Designing a minibinder against an asparagus phosphotransfer protein

A phenylalanine juts from a loop of the histidine-containing phosphotransfer protein of Asparagus officinalis, beside a strip of hydrophobic helical surface edged with acidic residues. This site is the target of a 94-residue minibinder. All structures and binding outcomes here are computed, and none is measured.

Target: MESASLKAELEANLEYMIEEKLVNECYLDVGSLQSPACSNIFDQSLSDAYEESVELMNKLNELFSNNADLDYPEIEDAASKLHMCMARIGSEKMSHAATVLRHFAWLSNKERCLNAFAEVRQKYNTLQSDLERVVELFDLIMKAEAEGK

Starting binder: SKKETAKQLKSIEKMIAKLISLLKSIASSENGIDLSDVDVDVNNPDDVIEFIRKVRSKLSKQSGKIFLLIFFLMIALILQEAMQEKLKEEEAKQ

Predicted starting complex, target first:
Amino acid sequence: MESASLKAELEANLEYMIEEKLVNECYLDVGSLQSPACSNIFDQSLSDAYEESVELMNKLNELFSNNADLDYPEIEDAASKLHMCMARIGSEKMSHAATVLRHFAWLSNKERCLNAFAEVRQKYNTLQSDLERVVELFDLIMKAEAEGK
Amino acid sequence: SKKETAKQLKSIEKMIAKLISLLKSIASSENGIDLSDVDVDVNNPDDVIEFIRKVRSKLSKQSGKIFLLIFFLMIALILQEAMQEKLKEEEAKQ
């Protein structure tokens, strides 16, 4: 087990998240921290936004659990809140997907809502999986370094 | 430059301090766990790593807030190590 190989994978994962616009580069890049746009970006509202996004995804999963009768006003409201949470986190891909879902819920278009929510779910699962892998790699690196690798 | 690298390192130190403060606040306000007695030297990575372990151990059913803050604290440690190494290299060239 070699820490250098694990660190290379971690760096590649972080670069992927930035390139795919899954997370704002302000959070992952030291050069960006010096920008006035990134000043004081870490506060309670960031963690609040992420926790709310988890709750909103659970609500959306429930709202879509019965494909026969979509509650368009509730879907629109949840998608609007999800858009704002993802914008706070800096996830442009999630923010865009939530906006598309909101739009078709506003139009009460069943087929397009189903398709838009599938995109929201896929992108959100990718975001969570990428975050979890980074945490796992960190743990593996710390273990490898403690063992002198 | 050496001055630029030192400014970046100070920015990372502020990030680490802020994340630790937020984690302590959430542990107290939402989970009833007092971490105020845990003294963390933000310039000592081993202290920060031990803090992360303590939070994860005491908050076994982590909320999304705690997960995300730990994620960013881990990132900050990685960035801190990189900047400390870069500063050492720049000092060696003088």

The binder's first helix lies against that loop residue, the target's Phe42, and its third helix covers the strip. Each variant mutates the binder and is compared with the reference, the best design so far.

In Q8R+S25H, the binder's Gln8 starts against the target's Val30, and Ser25 grazes the target's Gln44. Is the pair predicted to be beneficial, detrimental or neutral?

Result: Strongly detrimental, with no reliable pose. Larger side chains may crowd the interface rim, but there are no dependable contacts to confirm this.

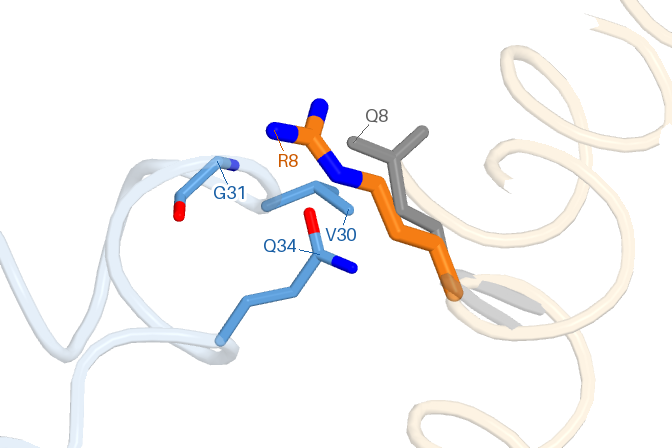
Q8R, laid onto the earlier pose near target Val30, Gly31 and Gln34, with the old side chain gray, the new one orange and target residues blue. Each close-up shows one of several predicted models, with close polar atoms joined by dashes; the discussion ignores those that don't recur across predictions.

F67I+M74Q replaces Phe67, which rests on the target's Leu131, Glu132 and Val135, and Met74, which rests on its Val135 and Phe138. How does this alter predicted recognition?

Result: Recognition worsens sharply, and the binder's placement becomes uncertain. Removing a ring and adding a polar amide probably leaves this hydrophobic patch poorly covered.

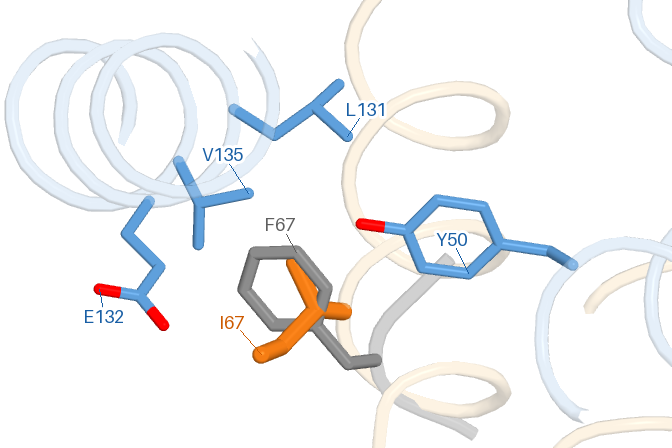
F67I beside target Tyr50, Leu131, Glu132 and Val135.

I49V+L68F changes Ile49, on the second helix against the target's Met142, and Leu68, against its Leu46 and Tyr50. Does it disrupt the modelled association?

Result: Yes, association weakens. Val49 adds the target's Phe138 and Phe68 adds its Tyr27 and Ser47, while the binder's Lys18 loses the target's Phe42. More contact need not mean a better fit, and the ring may be too bulky here.

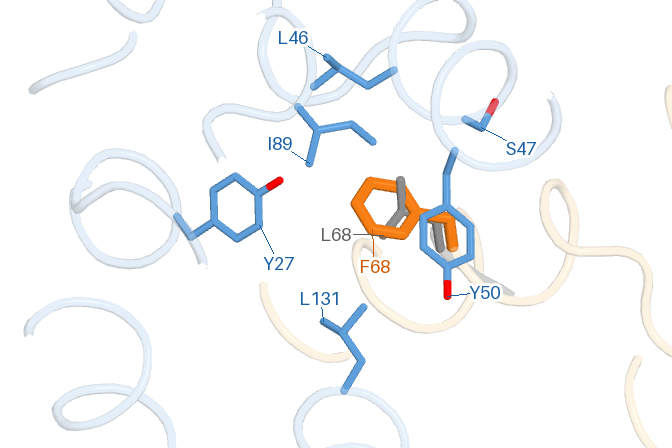
L68F among target Tyr27, Leu46, Ser47 and Tyr50.

E4Y+Q8T alters Glu4, which brushes the target's Gln34, and Gln8, on its Val30. Does it improve predicted binding?

Result: No, it is a large regression with no trustworthy pose. Contacts cannot show which mutation is responsible.

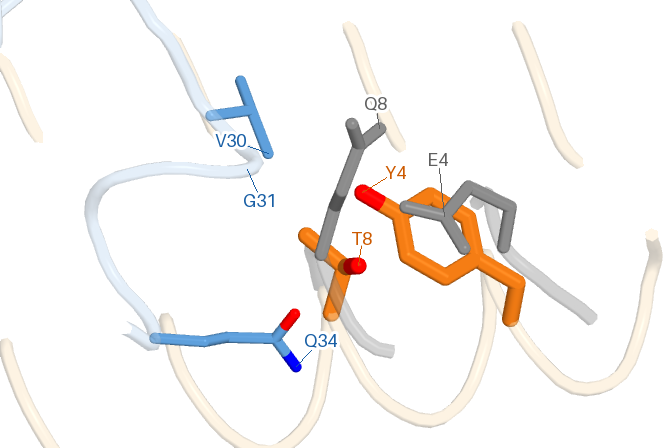
Q8T and E4Y near target Val30, Gly31 and Gln34.

M15I+L68I puts isoleucine in place of Met15, on the target's Phe42, and Leu68, on its Leu46 and Tyr50. Is that a good idea for predicted affinity?

Result: A very good one, as computed affinity rises greatly and both mutations enter the reference. Ile15 keeps the target's Phe42 and adds its Leu33, while Ile68 lies on its Ser47 and Tyr50. Compact, branched side chains may fit more snugly, though the credit cannot be divided.

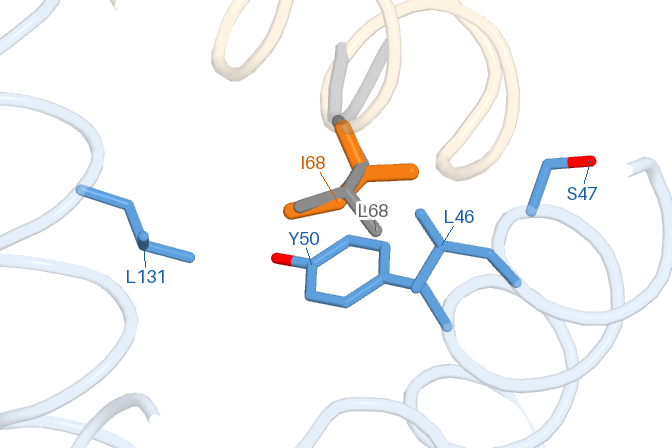
L68I beside target Leu46, Ser47, Tyr50 and Leu131.

In F67E+E81D, Phe67 covers the target's Tyr50, Leu131, Glu132 and Val135, while Glu81 forms a salt bridge with its Lys7 and sits near its Glu145. Is this variant predicted to be the better binder?

Result: No, it is predicted far worse, without a settled pose. Glu67 would put a charge on a greasy patch beside another acid, and Asp81 may be too short for the bridge.

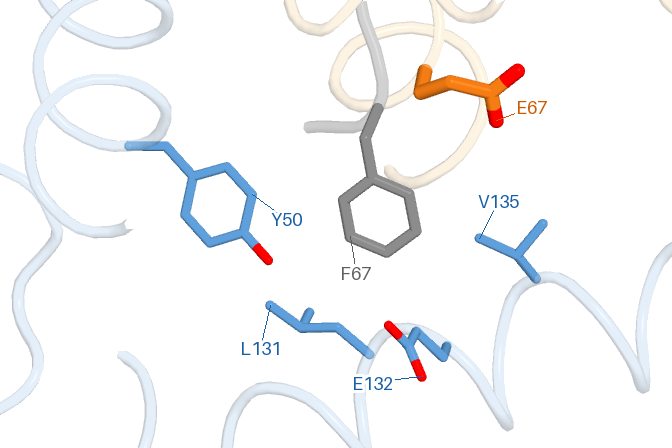
F67E facing target Tyr50, Leu131, Glu132 and Val135.

L77I+L79K changes Leu77, against the target's Phe138, and Leu79, against its Val30. Which label fits the prediction: beneficial, detrimental or neutral?

Result: Beneficial, and both mutations are carried forward. Ile77 retains its contact. Lys79 still lies on the target's Val30 and forms a salt bridge with its Glu11. Lysine plausibly suits this edge because its hydrocarbon stem packs while its tip reaches an acid.

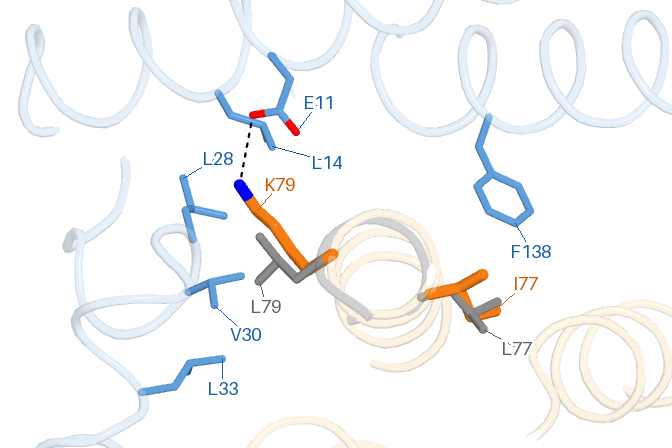
L79K and L77I with target Glu11, Val30 and Phe138.

F67Y+K79E alters Phe67, on the target's Tyr50, Leu131 and Val135, and Lys79, on its Glu11 and Val30. What happens to modelled recognition?

Result: It deteriorates badly, and no dependable pose emerges. Charge reversal is the likelier cause, since Glu79 would face an acid.

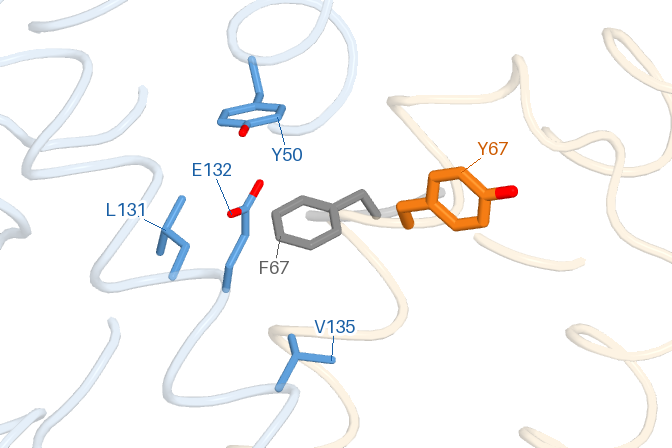
F67Y, laid onto the earlier pose, near target Tyr50, Leu131, Glu132 and Val135.

I68F+K79I replaces Ile68, touching the target's Ser47, Tyr50 and Leu131, and the same bridging Lys79. Is the predicted association disrupted?

Result: Yes, severely, leaving the pose in doubt. Isoleucine cannot form the salt bridge, and the ring at 68 may add crowding.

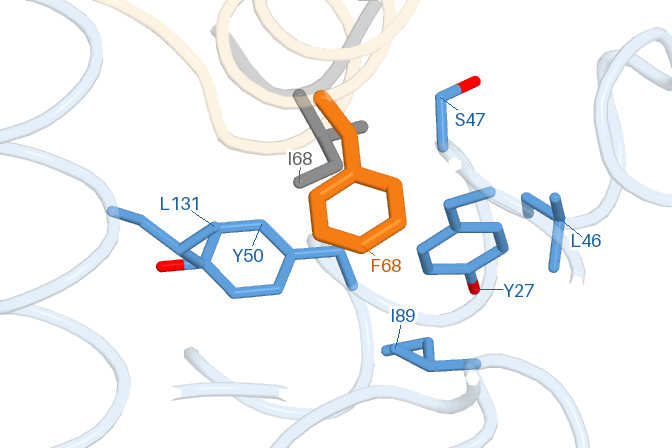
I68F among target Tyr27, Leu46, Ser47 and Tyr50.

Q8Y+F67L changes Gln8, now skimming the target's Gly31 and Gln34, and Phe67, on its Tyr50, Leu131 and Val135. Does computed binding improve?

Result: No, it regresses greatly, with no convincing pose. Leucine may lack the breadth of a ring, or tyrosine may be too large beside the target's loop.

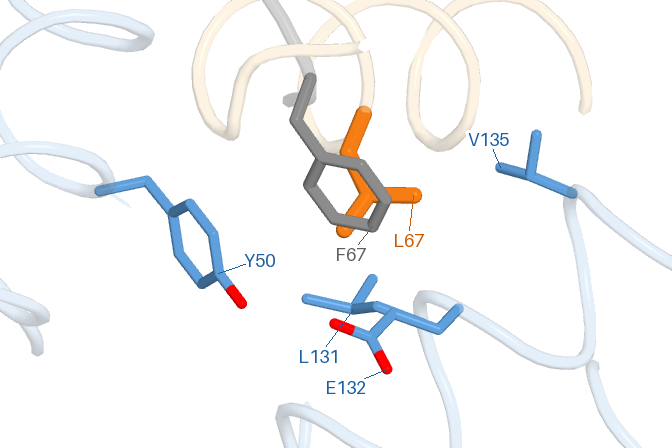
F67L beside target Tyr50, Leu131, Glu132 and Val135.

In K18M+E81K, Lys18 lightly touches the target's Ser39, Asn40 and Phe42, and Glu81 lies near the like charge of its Glu145. Good idea or bad for predicted binding?

Result: Bad, as predicted binding plunges and the pose is unresolved. Relieving a repulsion sounds helpful, but Lys81 could meet the target's Lys7 and create another. The effect of Met18 cannot be separated out.

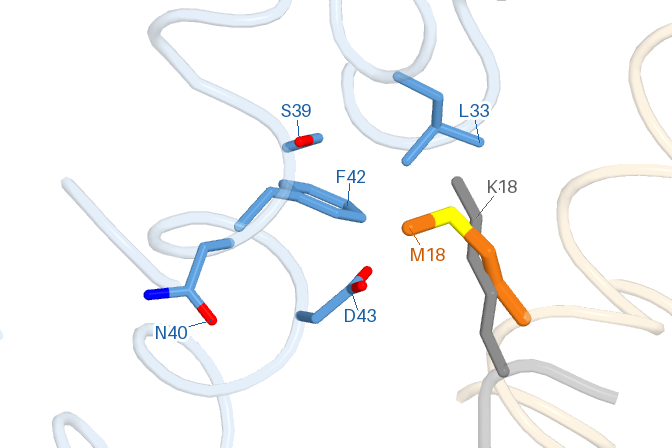
K18M near target Ser39, Asn40, Phe42 and Asp43.

K2I+I70L changes Lys2 and Ile70, neither in steady contact with the target. Is this predicted to be the better binder?

Result: Yes, it is predicted better and becomes the reference. Neither new residue holds a contact, although the binder's Gln8 gains the target's Ser32 and the binder's Ile52 gains the target's Phe138. The effect seems indirect, and the contacts do not establish its cause.

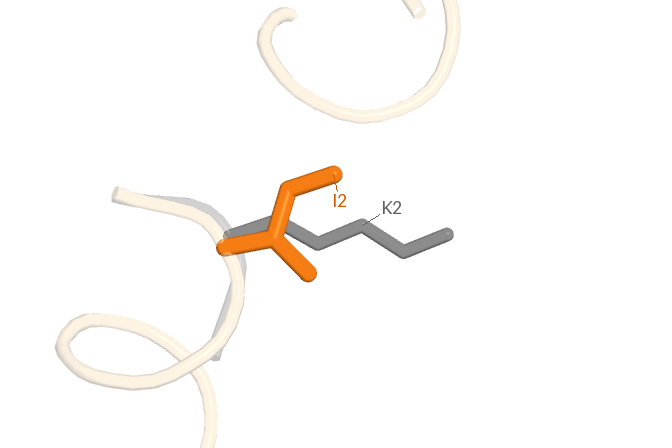
K2I, with no target residue close enough to be drawn.

I68F+F72Q replaces Ile68, on the target's Ser47 and Tyr50, and Phe72, on its Tyr27, Phe42 and Leu46. Is the computed effect beneficial, detrimental or neutral?

Result: Detrimental. Phe68 additionally reaches the target's Leu46 and Ile89. Gln72 hydrogen-bonds to the backbone of the target's Ile41 and Asp43 but gives up its Tyr27 and Leu46. Those bonds probably cannot repay the loss of a ring in a hydrophobic cluster.

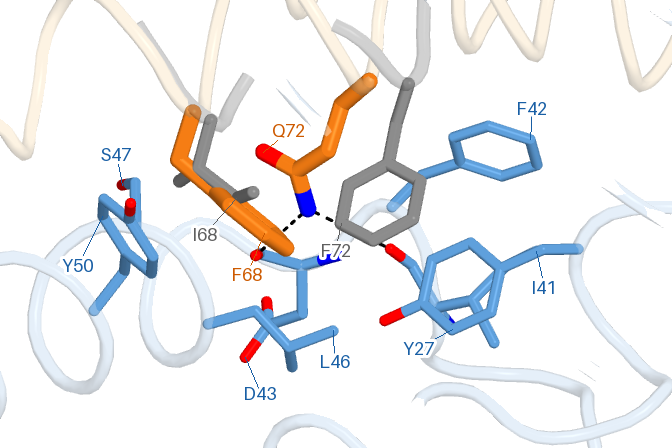
I68F and F72Q with target Tyr27, Ile41, Phe42, Asp43, Leu46 and Tyr50.

I68L+M74A changes Ile68, on the target's Ser47 and Tyr50, and Met74, on its Val135 and Phe138. How does predicted recognition respond?

Result: It worsens greatly. Leu68 trades the target's Ser47 for its Leu46, Ala74 no longer reaches its Val135, and the binder's Lys65 loses a backbone hydrogen bond to the target's Glu51. Alanine likely leaves a gap, and restoring leucine may undo an earlier gain.

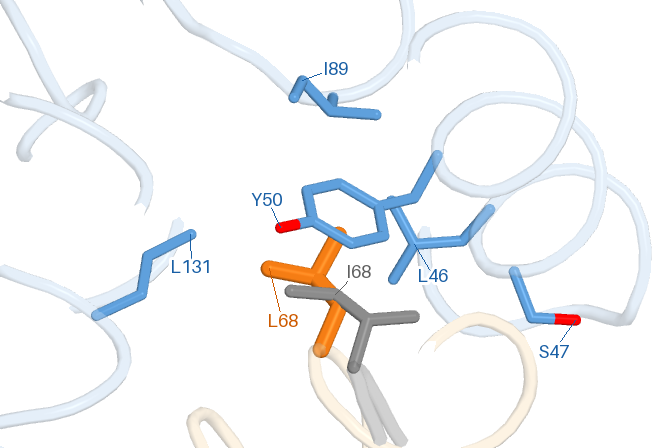
I68L beside target Leu46, Ser47 and Tyr50.

I49K+F72Q alters Ile49, against the target's Met142, and Phe72, against its Tyr27, Phe42 and Leu46. Does it disturb the modelled association?

Result: Yes, heavily. Lys49 keeps its contact and gains a salt bridge with the target's Glu145. Gln72 bonds to the backbone of the target's Ile41 but again loses its Tyr27, suggesting that new polar bonds do not offset lost aromatic packing.

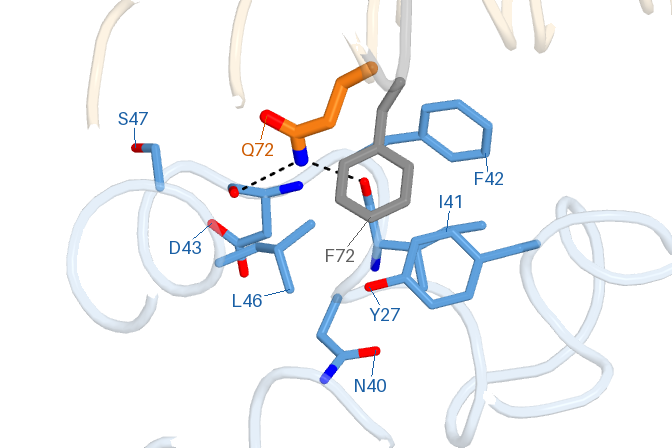
F72Q near target Tyr27, Ile41, Phe42 and Leu46.

F72Q+M83L changes the same Phe72 and also Met83, which now has no lasting target contact. Is it an improvement in predicted binding?

Result: No, it is a large regression, and the binder shifts. Leu83 reaches the target's Val30, while Gln72 bonds to the backbone of its Ile41 and Asp43 and still misses its Tyr27. Setbacks with different partner mutations point toward F72Q as the shared cause.

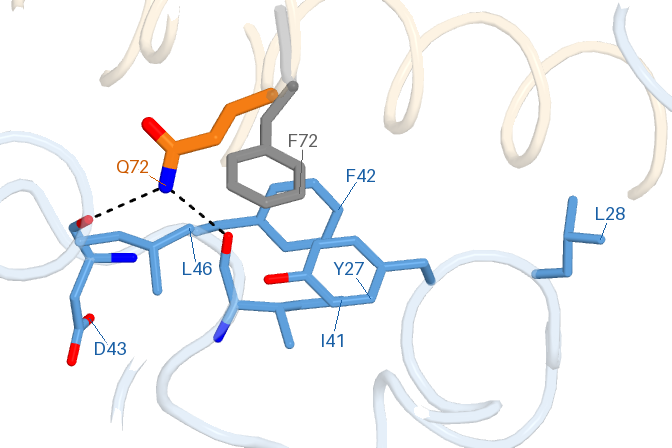
F72Q near target Tyr27, Ile41, Phe42, Asp43 and Leu46.

G64P+I68F replaces Gly64, which grazes the target's Tyr50 and Glu51, and Ile68, on its Ser47 and Tyr50. Is that a good move for computed affinity?

Result: No, computed affinity drops steeply and the pose moves. Pro64 only brushes the target's Ser47 and Glu51, Phe68 adds its Leu46, and the binder's Asp46 ends up near the target's Glu145, a like charge. A rigid proline and a bulky ring may together unseat the helix.

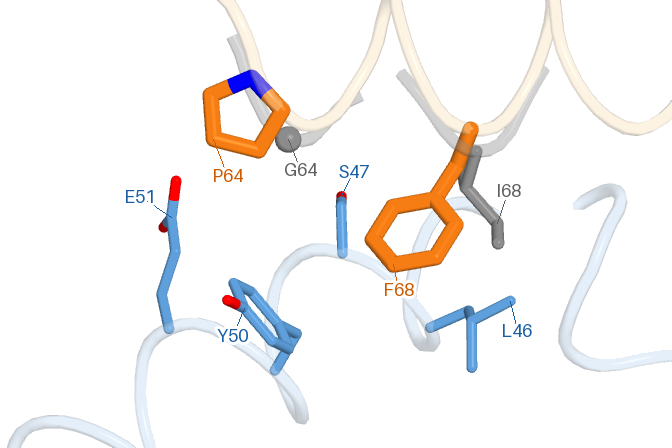
G64P and I68F, with the old binder laid onto the new pose, near target Leu46, Ser47, Tyr50 and Glu51.

Q8T+F67Y changes Gln8, on the target's Gly31 and Ser32, and Phe67, on its Tyr50, Leu131 and Val135. Is this variant predicted to bind better?

Result: No, it is predicted comparable, so the reference stays. Thr8 touches the target's Gly31 and hydrogen-bonds to its Gln34, Tyr67 preserves the ring's contacts, and the binder's Lys79 loses a bridge to the target's Asp29. Both mutations appear tolerable here, which casts suspicion on their earlier partners, E4Y and K79E.

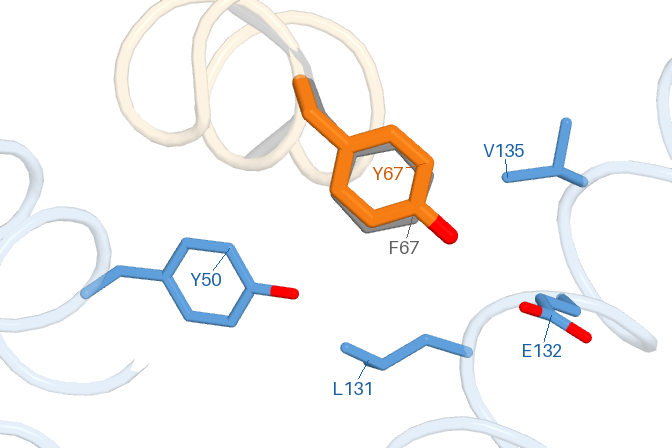
F67Y against target Tyr50, Leu131, Glu132 and Val135.

The best design overall carries K2I+M15I+L68I+I70L+L77I+L79K. It is predicted to bind far better than the start, with a confidently modelled interface.

Final binder: SIKETAKQLKSIEKIIAKLISLLKSIASSENGIDLSDVDVDVNNPDDVIEFIRKVRSKLSKQSGKIFILLFFLMIAIIKQEAMQEKLKEEEAKQ

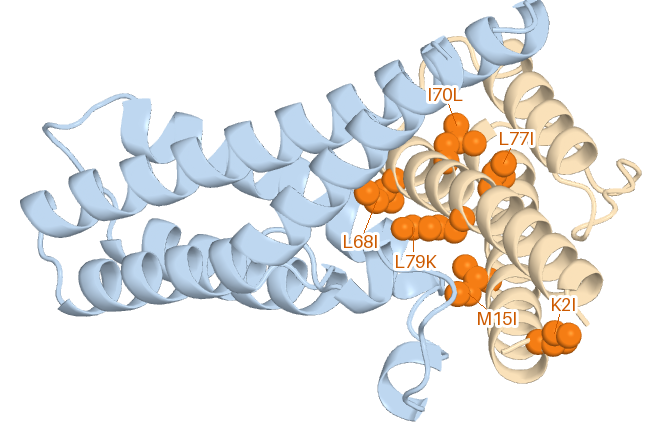
The final complex, target pale blue and binder pale orange, with side chains that differ from the start as orange spheres.

For this target, the predictions favor a hydrophobic face on the binder's third helix. That means phenylalanine or tyrosine at 67 over the target's Tyr50, Leu131 and Val135, phenylalanine at 72 against its Tyr27, Phe42 and Leu46, and methionine at 74 across its Val135 and Phe138. Isoleucine is favored at binder position 68, and at 15 against the target's Phe42. The binder's Phe71, Ile75 and Ile78 complete the face but go untested.

At the edges, the predictions favor lysine at 79 toward the target's Glu11 and Asp29, and keeping Glu81 near its Lys7. The binder's Arg56 and Lys65, also untested, pair with the target's Asp139 and Asp48. Because mutations come in pairs, each preference is an inference. The predictions argue against phenylalanine at 68, large side chains at 8, reversed charges at 79 or 81, and trading the packing at 67, 72 or 74 for smaller or more polar groups that cannot cover the same surface.